# Nanobody substitutions against a phage adenosylmethionine decarboxylase

Target, adenosylmethionine decarboxylase from unclassified Caudoviricetes: MENKQVSTEGVHIILELRVKEGKDFSGDNLKDFFYDLLKESNATIIDCKHFVFPNGASSGIFLLGESHLSWHYWIDDGYVSLDIYTCGDSFNHTKALSIVKEDFFVDDIKVLKRGINKHGVYKIKISSTI

Starting nanobody, numbered sequentially along the chain: QVQLVESGGGLVQAGGSLRLSCAASGYTDSIAVRGWFRQAPGKEREGVAQMILEFDFTLYADSVKGRFTISRDKGKNTVYLQMDSLKPEDTATYYCAAKLATDEDRDALHWGQGTQVTVSS

The predicted pose of the binder on its target:
């Protein structure tokens, strides 16, 4: 039987996105897109809080059983900052990223392995684009 | 201490294909990103394709999307660049690169020696 200590390790994906031409993510559309992305990626959605600005931009966060997904949409720039932070191994990161690529150009991505190791020492590992 | 060795370059007619290989040796367990860059004479080195290894997530320069494919063989620590529908403007020295995972965001790049690709019209 495995040690009962809970792993602190998680995968944090940070994405810099631009909306592709012809896509409409104003209002609730971006929240709905991320809801569908999370469902298709095997996430457990606990709650969502979001705010839609008068110009149709938005910011929000999904609380997940696996941690969270959050975004901030700068509608005038066509820019979305996106965080996906998950613990455990049930979330399908490959599927989530493929869905993002369908509607967004990915200008940058960082993948951070966060948590403490089995010795209690912080080990943050960053994989970032060249 | 990571060593990268490219191979597979050569002369090819426009419309043709080549596959480049980049073998990695040394302390390869900490490599987080593998990529291909190219440099034509008198021009700056530019990114062509890269892969974040955690999820095999790929990014491509606009000039090569749909024509070039980066892939890897995990067992051999080797990445490939499949280059199809080659154009004379693809002529360059191609370099593979590797970036290590680090405790902070810093330049930890390793480069190969380069392999020449020449595309004749």
């Amino acid at each position: 039987m495995e040690n009962k200590q809970v792993s602190t390790e998680g995968v944090h994906i940070i994405l810099e996105l631009r909306v592709k031409e012809g896509k409409d993510f104003s209002g609730d559309n971006l929240k709905d897109f991320f809801y569908d992305l999370l469902k298709e990626s095997n996430a457990t959605i606990i709650d969502c809080k979001h705010f839609v600005f008068p110009n149709g931009a938005s910011s929000g966060i999904f609380l997940l059983g696996e941690s969270h997904l959050s975004w901030h949409y700068w509608i005038d720039d066509g820019y979305v900052s996106l965080d996906i932070y998950t613990c455990g191994d049930s979330f399908n990161h490959t599927k989530a990223l493929s869905i993002v690529k369908e509607d967004f150009f990915v200008d940058d991505i960082k993948v951070l392995k966060r948590g403490i190791n089995k010795h209690g020492v912080y080990k943050i590992k960053i994989s970032s684009t060249i | 201490q990571v060593q990268l060795v490219e191979s597979g370059g050569g002369l090819v007619q426009a419309g043709g294909s080549l596959r480049l290989s980049c073998a990695a040796s040394g302390y390869t367990d900490s490599i987080a990103v593998r990529g291909w860059f190219r440099q034509a004479p008198g021009k700056e080195r530019e990114g062509v394709a890269q892969m974040i290894l955690e999820f095999d997530f790929t990014l491509y320069a606009d000039s090569v999307k749909g024509r070039f494919t980066i892939s890897r063989d995990k067992g051999k620590n080797t990445v490939y660049l499949q280059m199809d529908s080659l154009k004379p403007e693809d002529t360059a020295t191609y370099y593979c690169a590797a970036k290590l995972a680090t405790d902070e965001d810093r330049d930890a790049l390793h480069w190969g020696q380069g392999t020449q690709v020449t595309v004749s019209s």

All structures and binding effects were computed rather than measured.

## Round 1: Val33Thr, Lys99Glu, Ala101Ser

The binder's Val33 and Lys99 rested on target Ile130, Lys99 also hydrogen-bonded to target Ser128 and Thr129, and Ala101 grazed target residues 125–127. When these substitutions entered the parent sequence, predicted binding was greatly weakened. Glu99 moved to target Ser127 and Ser128, Ser101 met target Lys125, and neither Thr33 nor Glu99 held Ile130. Shortening or polarizing its nonpolar cover may have been costly.

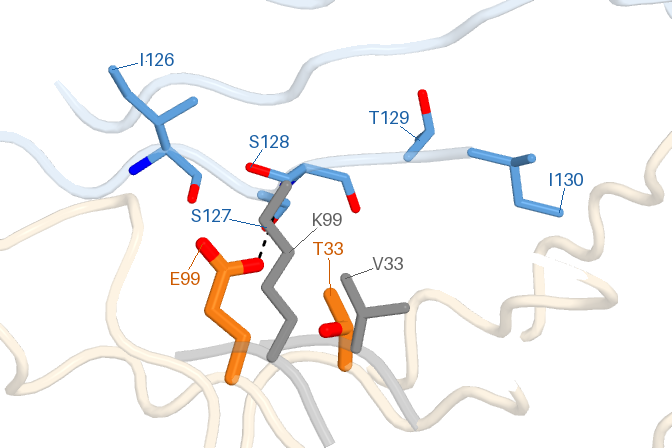
Lys99Glu and Val33Thr near target residues 126–130, with old side chains gray, new ones orange and target residues blue. Here and below, any dashes link polar atoms that lie close in one sampled model; a bond that most other predictions lack is treated as absent in the text.

## Round 2: Val33Leu, Ile52Val, Phe55Tyr, Leu109Arg

Binder Val33 and Leu109 touched target Ile130, and Ile52 touched target Ile109. Phe55 lay against the target's Val11, Ile13, His93, Leu97 and Val111. This variant was predicted to bind far less tightly than the parent sequence. No reliable pose emerged, leaving the cause unclear, although arginine is an awkward neighbor for isoleucine.

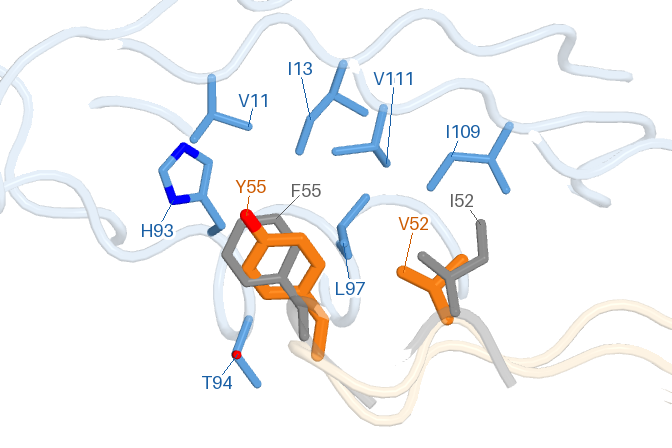
Phe55Tyr and Ile52Val with target Val11, Ile13, His93, Leu97, Ile109 and Val111.

## Round 3: Val33Pro, Thr102Gln, Leu109Asn

Besides the contacts of Val33 and Leu109 with target Ile130, this round affected Thr102, whose backbone bonded to that of target Ile126. In predicted binding, it was a large step backward. The binder shifted, Pro33 and Asn109 found no stable partner, and Gln102 only brushed target Lys123. Losing both packing and backbone pairing probably loosened the hold on the target's C-terminal tail.

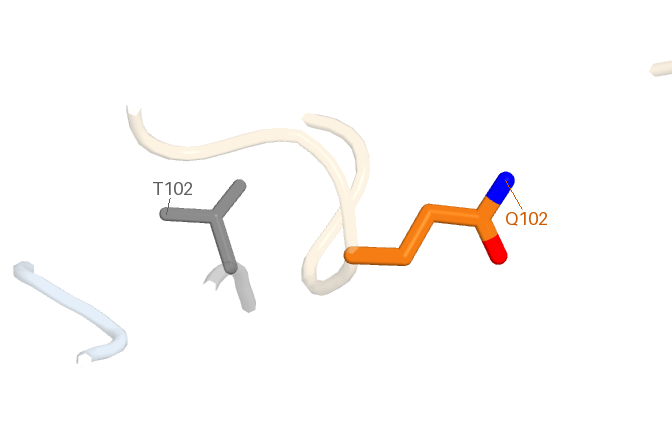
Thr102Gln, with the old binder overlaid on the new pose and no target residue near enough to draw.

## Round 4: Gln50Ala, Ala101Ser, Thr102Ser

Binder Gln50 lay against target Thr129 and hydrogen-bonded to the Ile130 backbone, while Ala101 and Thr102 sat by target Ile126. With all three replaced, predicted binding was weakened. The pose changed, bringing Ala50 onto target Ile124 and Ile126 and leaving Ser102 without a steady contact. Alanine's side chain cannot hydrogen-bond, which may have let the tail slip.

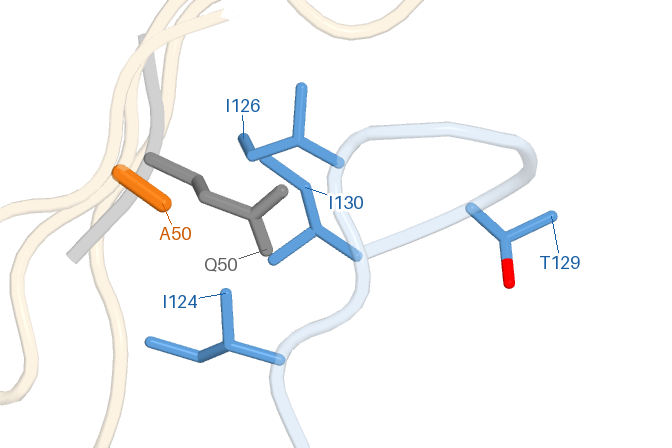
Gln50Ala with target Ile124, Ile126, Thr129 and Ile130.

## Round 5: Gly35Tyr, Phe55Ile, Asp103Asn

Binder Phe55 covered its largely hydrophobic patch, whereas Gly35 only skimmed target Ile130 and Asp103 skimmed target Ile124 and Ile126. The variant was expected to bind much more weakly than the parent sequence. Ile55 retained target Ile13, His93 and Leu97, but the binder moved, and its Val33 and Phe37 left target Ile130. Bulky Tyr35 may have crowded the tail out.

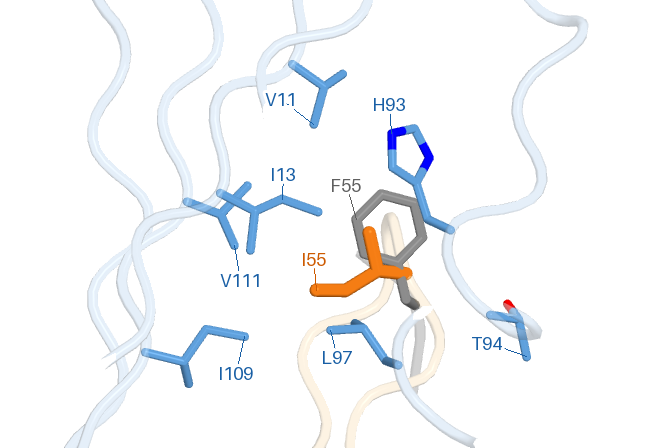
Phe55Ile with target Val11, Ile13, His93, Thr94, Leu97 and Val111.

## Round 6: Gln50Ala, Thr58Glu, Lys99Arg, Ala101Ser

Binder Gln50 and Lys99 hydrogen-bonded to the tail, Ala101 grazed it, and Thr58 bonded to target Lys101 through both backbone and side chain. The set was a step backward in modelled binding. In a shifted pose, Glu58 kept only the backbone bond despite its complementary charge, Ala50 merely touched target Ile130, and Arg99 turned to target Ser127. The original polar contacts apparently depended on geometry as well as charge.

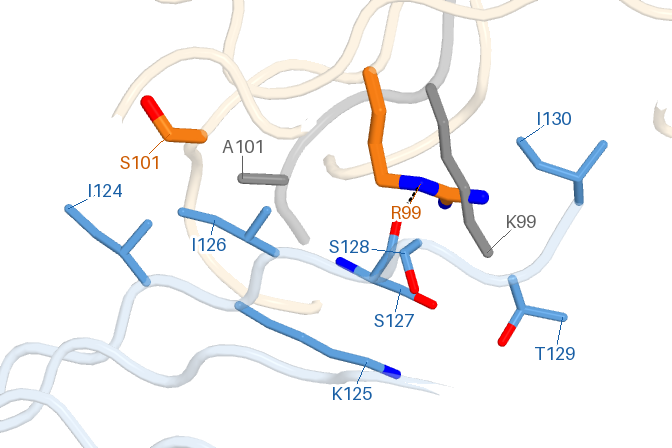
Lys99Arg and Ala101Ser beside target residues 124–130.

## Round 7: Gln50Leu, Phe55Tyr, Phe57Gln

Binder Gln50 held the tail, Phe55 sat by target His93, and Phe57 nestled among target Leu97, Lys101, Val106 and Ile109. Introducing these substitutions sharply weakened predicted binding. The complex could not be placed with confidence. Gln50's hydrogen bond and Phe57's hydrophobic ring were both plausible losses.

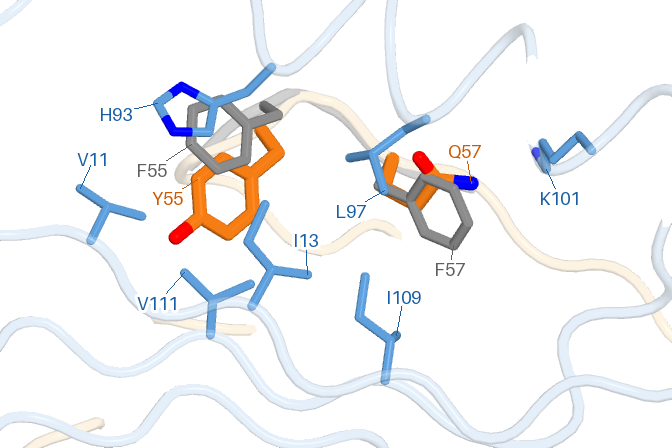
Phe55Tyr and Phe57Gln overlaid on the earlier pose, near target His93, Leu97, Lys101 and Ile109.

## Round 8: Phe57Arg, Lys99Arg, Thr102Ser, Leu109Phe

Binder Phe57 occupied the site between target Leu97 and Val106, while Lys99, Thr102 and Leu109 lined the tail. This variant was computed to bind far less tightly than the parent sequence. It had no dependable pose, but Arg57 would have brought positive charge to a nonpolar site beside target Lys101.

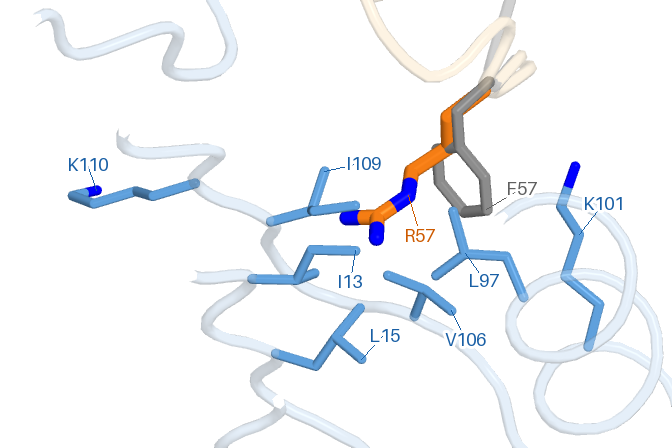
Phe57Arg overlaid on the earlier pose, near target Leu97, Lys101, Val106 and Ile109.

## Round 9: Ala32Asn, Gln50His, Ile52Phe

Binder Ala32 touched target Ser127, Gln50 bonded to target Ile130, and Ile52 met target Ile109. For predicted binding, the combination was a major setback. No convincing pose formed, so contacts could not explain the result. Histidine may have lacked glutamine's reach.

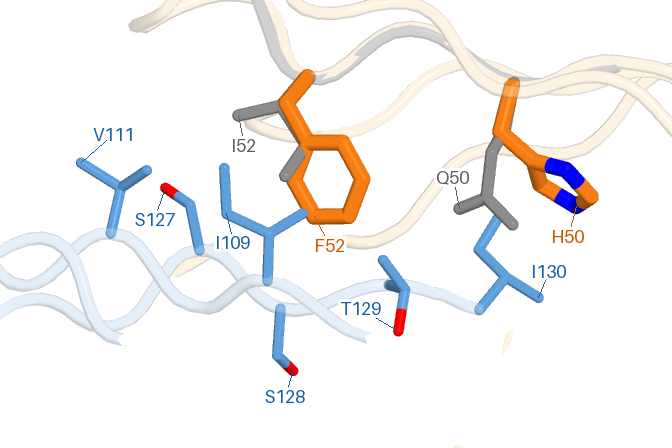
Ile52Phe and Gln50His overlaid on the earlier pose, with target Ile109, Val111 and residues 127–130.

## Round 10: Phe55Arg, Phe57Tyr, Ala97Thr, Leu109Glu

The binder's two phenylalanines shared target Leu97, while Leu109 and, marginally, Ala97 contacted target Ile130. Once these were substituted, predicted binding fell steeply. The pose was again unresolved. Charges at two hydrophobic contacts were a likely cause, so Tyr57 could not be judged separately.

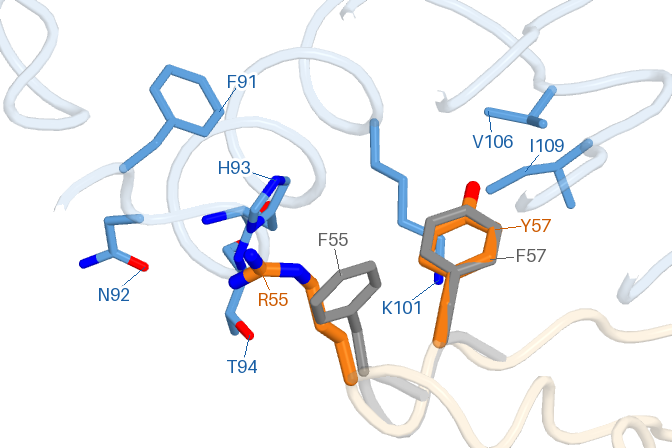
Phe55Arg and Phe57Tyr overlaid on the earlier pose, near target His93, Thr94, Lys101, Val106 and Ile109.

## Round 11: Ile52Trp, Ala101Trp, Asp103Tyr

Binder Ile52 packed only against target Ile109, and Ala101 and Asp103 hardly reached the tail. The variant was predicted to bind more tightly than the parent sequence. Trp52 spanned target Ile109, Val111 and residues 127–129. Trp101 covered target Val111, Lys113 and residues 125–127, and Tyr103 met target Lys123 and Lys125. The broad rings probably filled unused space between the target's strand and tail, though their contributions were not separated. All three were carried forward.

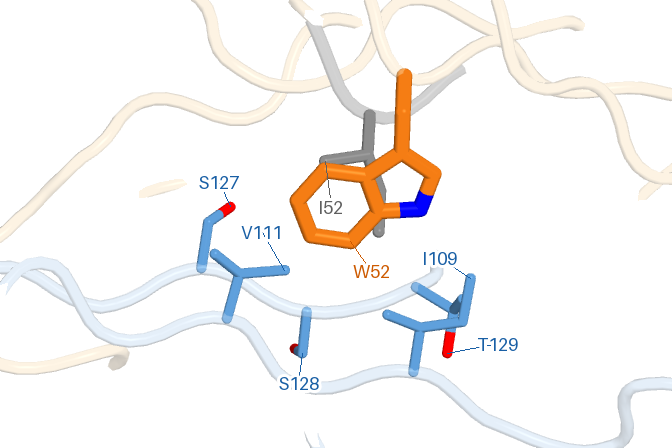
Ile52Trp with target Ile109, Val111, Ser127, Ser128 and Thr129.

## Round 12: Gln50Ala, Trp52Ile, Trp101Ser, Tyr103Asp

Binder Gln50 held the tail's end, both tryptophans bridged target Val111 and Ser127, and Tyr103 lay on two target lysines. Modelled binding took a large step backward from the new parent sequence. The pose shifted, Ile52 kept only target Ile109 and Ser128, and Ser101 and Asp103 made little or no contact. Lost aromatic surface and the missing Gln50 bond could both have contributed.

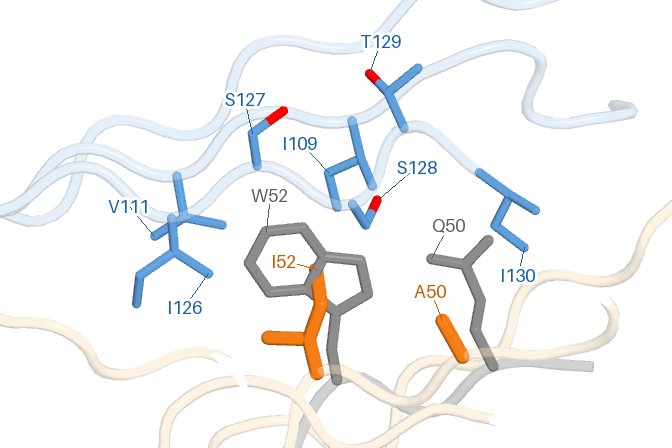
Trp52Ile and Gln50Ala with target Ile109, Val111 and residues 126–130.

## Round 13: Phe55Tyr, Leu100Val, Tyr103Glu, Asp105Tyr

Binder Phe55 contacted target Ile13, His93, Leu97 and Val111, Leu100's backbone bonded to target Ser127, and Tyr103 touched target Lys123 and Lys125. Asp105 no longer had a steady partner. When these substitutions entered the parent sequence, predicted binding improved.

Tyr105 gained packing against target Ile126, a more natural partner for a ring than for a carboxylate. Tyr55 kept target His93, Leu97 and a backbone bond to Thr94 but lost Ile13 and Val111, while Val100 and Glu103 made only glancing contact. Tyr105 was a plausible contributor, but the contacts did not fully explain the gain. Tyr55, also present in rounds 2 and 7, was evidently tolerated in this background. All four were retained.

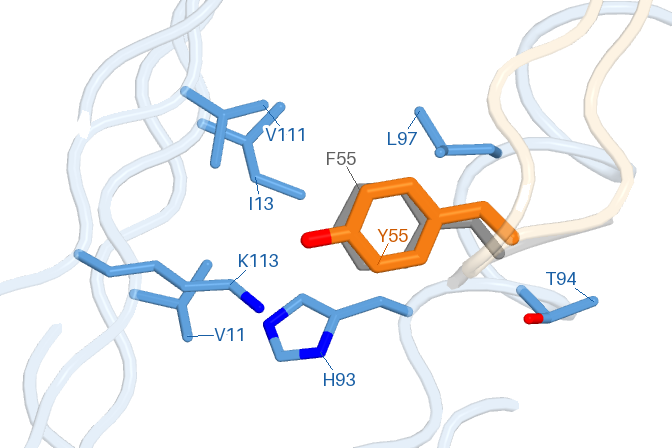
Phe55Tyr with target Val11, Ile13, His93, Thr94, Leu97 and Val111.

## Round 14: Gln50Ala, Trp52Ile, Glu103Asp, Tyr105Asp

Binder Gln50 and Trp52 engaged the tail's end, while Tyr105 and, faintly, Glu103 touched target Ile126. This variant was expected to bind far less tightly than the parent sequence. The binder shifted, Ala50 lacked the hydrogen bond, and Ile52 lost target Val111, Ser127 and Thr129. Keeping Trp101 and gaining a salt bridge from Asp105 to target Lys125 apparently could not compensate.

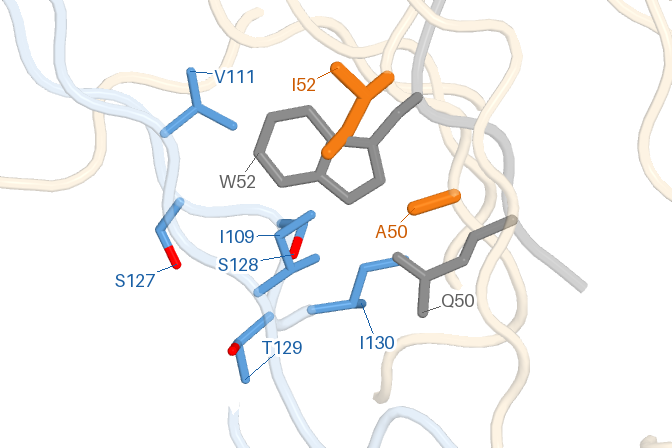
Trp52Ile and Gln50Ala with target Ile109, Val111 and residues 127–130.

## Round 15: Gln50Trp, Thr102Phe, Tyr105Phe

Binder Gln50 bonded to the backbone of target Ile130, while Thr102 and Tyr105 engaged target Ile126. In predicted binding, these substitutions were a severe setback. No trustworthy pose was obtained. Extra bulk at the two hydrogen-bonding positions may have disturbed the tail.

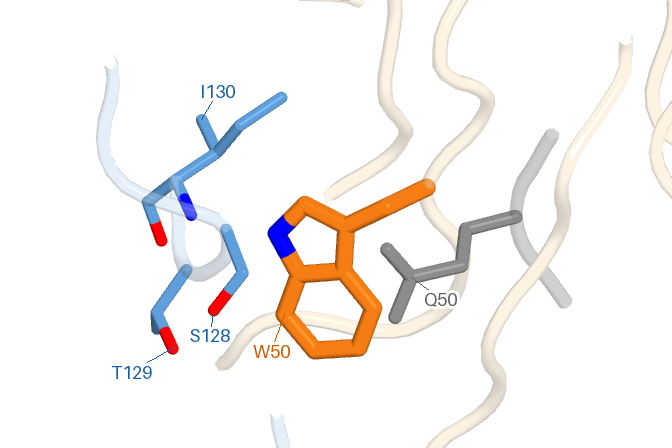
Gln50Trp with target Ser128, Thr129 and Ile130.

## The final design

The round 13 variant was the best overall, with predicted binding better than the start's and a moderately confident interface. It carried Ile52Trp, Phe55Tyr, Leu100Val, Ala101Trp, Asp103Glu and Asp105Tyr.

Final sequence: QVQLVESGGGLVQAGGSLRLSCAASGYTDSIAVRGWFRQAPGKEREGVAQMWLEYDFTLYADSVKGRFTISRDKGKNTVYLQMDSLKPEDTATYYCAAKVWTEEYRDALHWGQGTQVTVSS

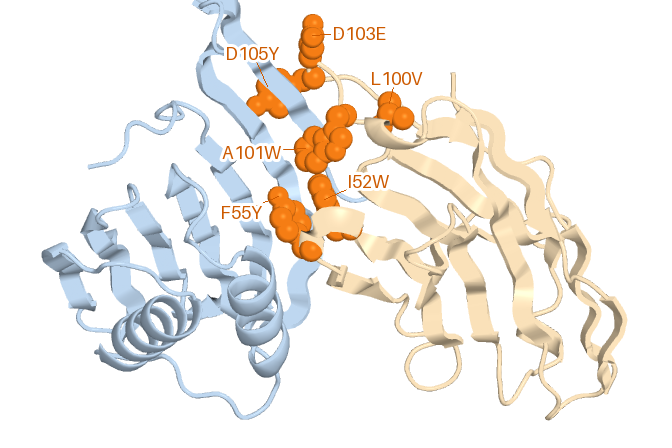
The final complex, with the target pale blue, the binder pale orange and side chains that differ from the start as orange spheres.

## What this target wants from a binder

No substitution was tested alone, so these preferences are inferences. The predictions favored large aromatics at binder positions 52 and 101, bridging target Val111 and the tail, and possibly at 105, against target Ile126. They favored rings at 55 and 57 on the patch around target Leu97, and nonpolar cover for target Ile130 from Val33, Phe37 and Leu109.

The favored designs also kept the binder's polar anchors: Gln50 to the target's Ile130 backbone, Lys99 to Ser128, Thr102 to the Ile126 backbone, Thr58 to Lys101 and Glu54 to Lys113. Every variant that replaced Gln50, Lys99 or Thr102 was predicted to bind less well. The predictions also argued against charge at binder positions 55, 57 and 109, bulk at 35, and shrinking Trp52.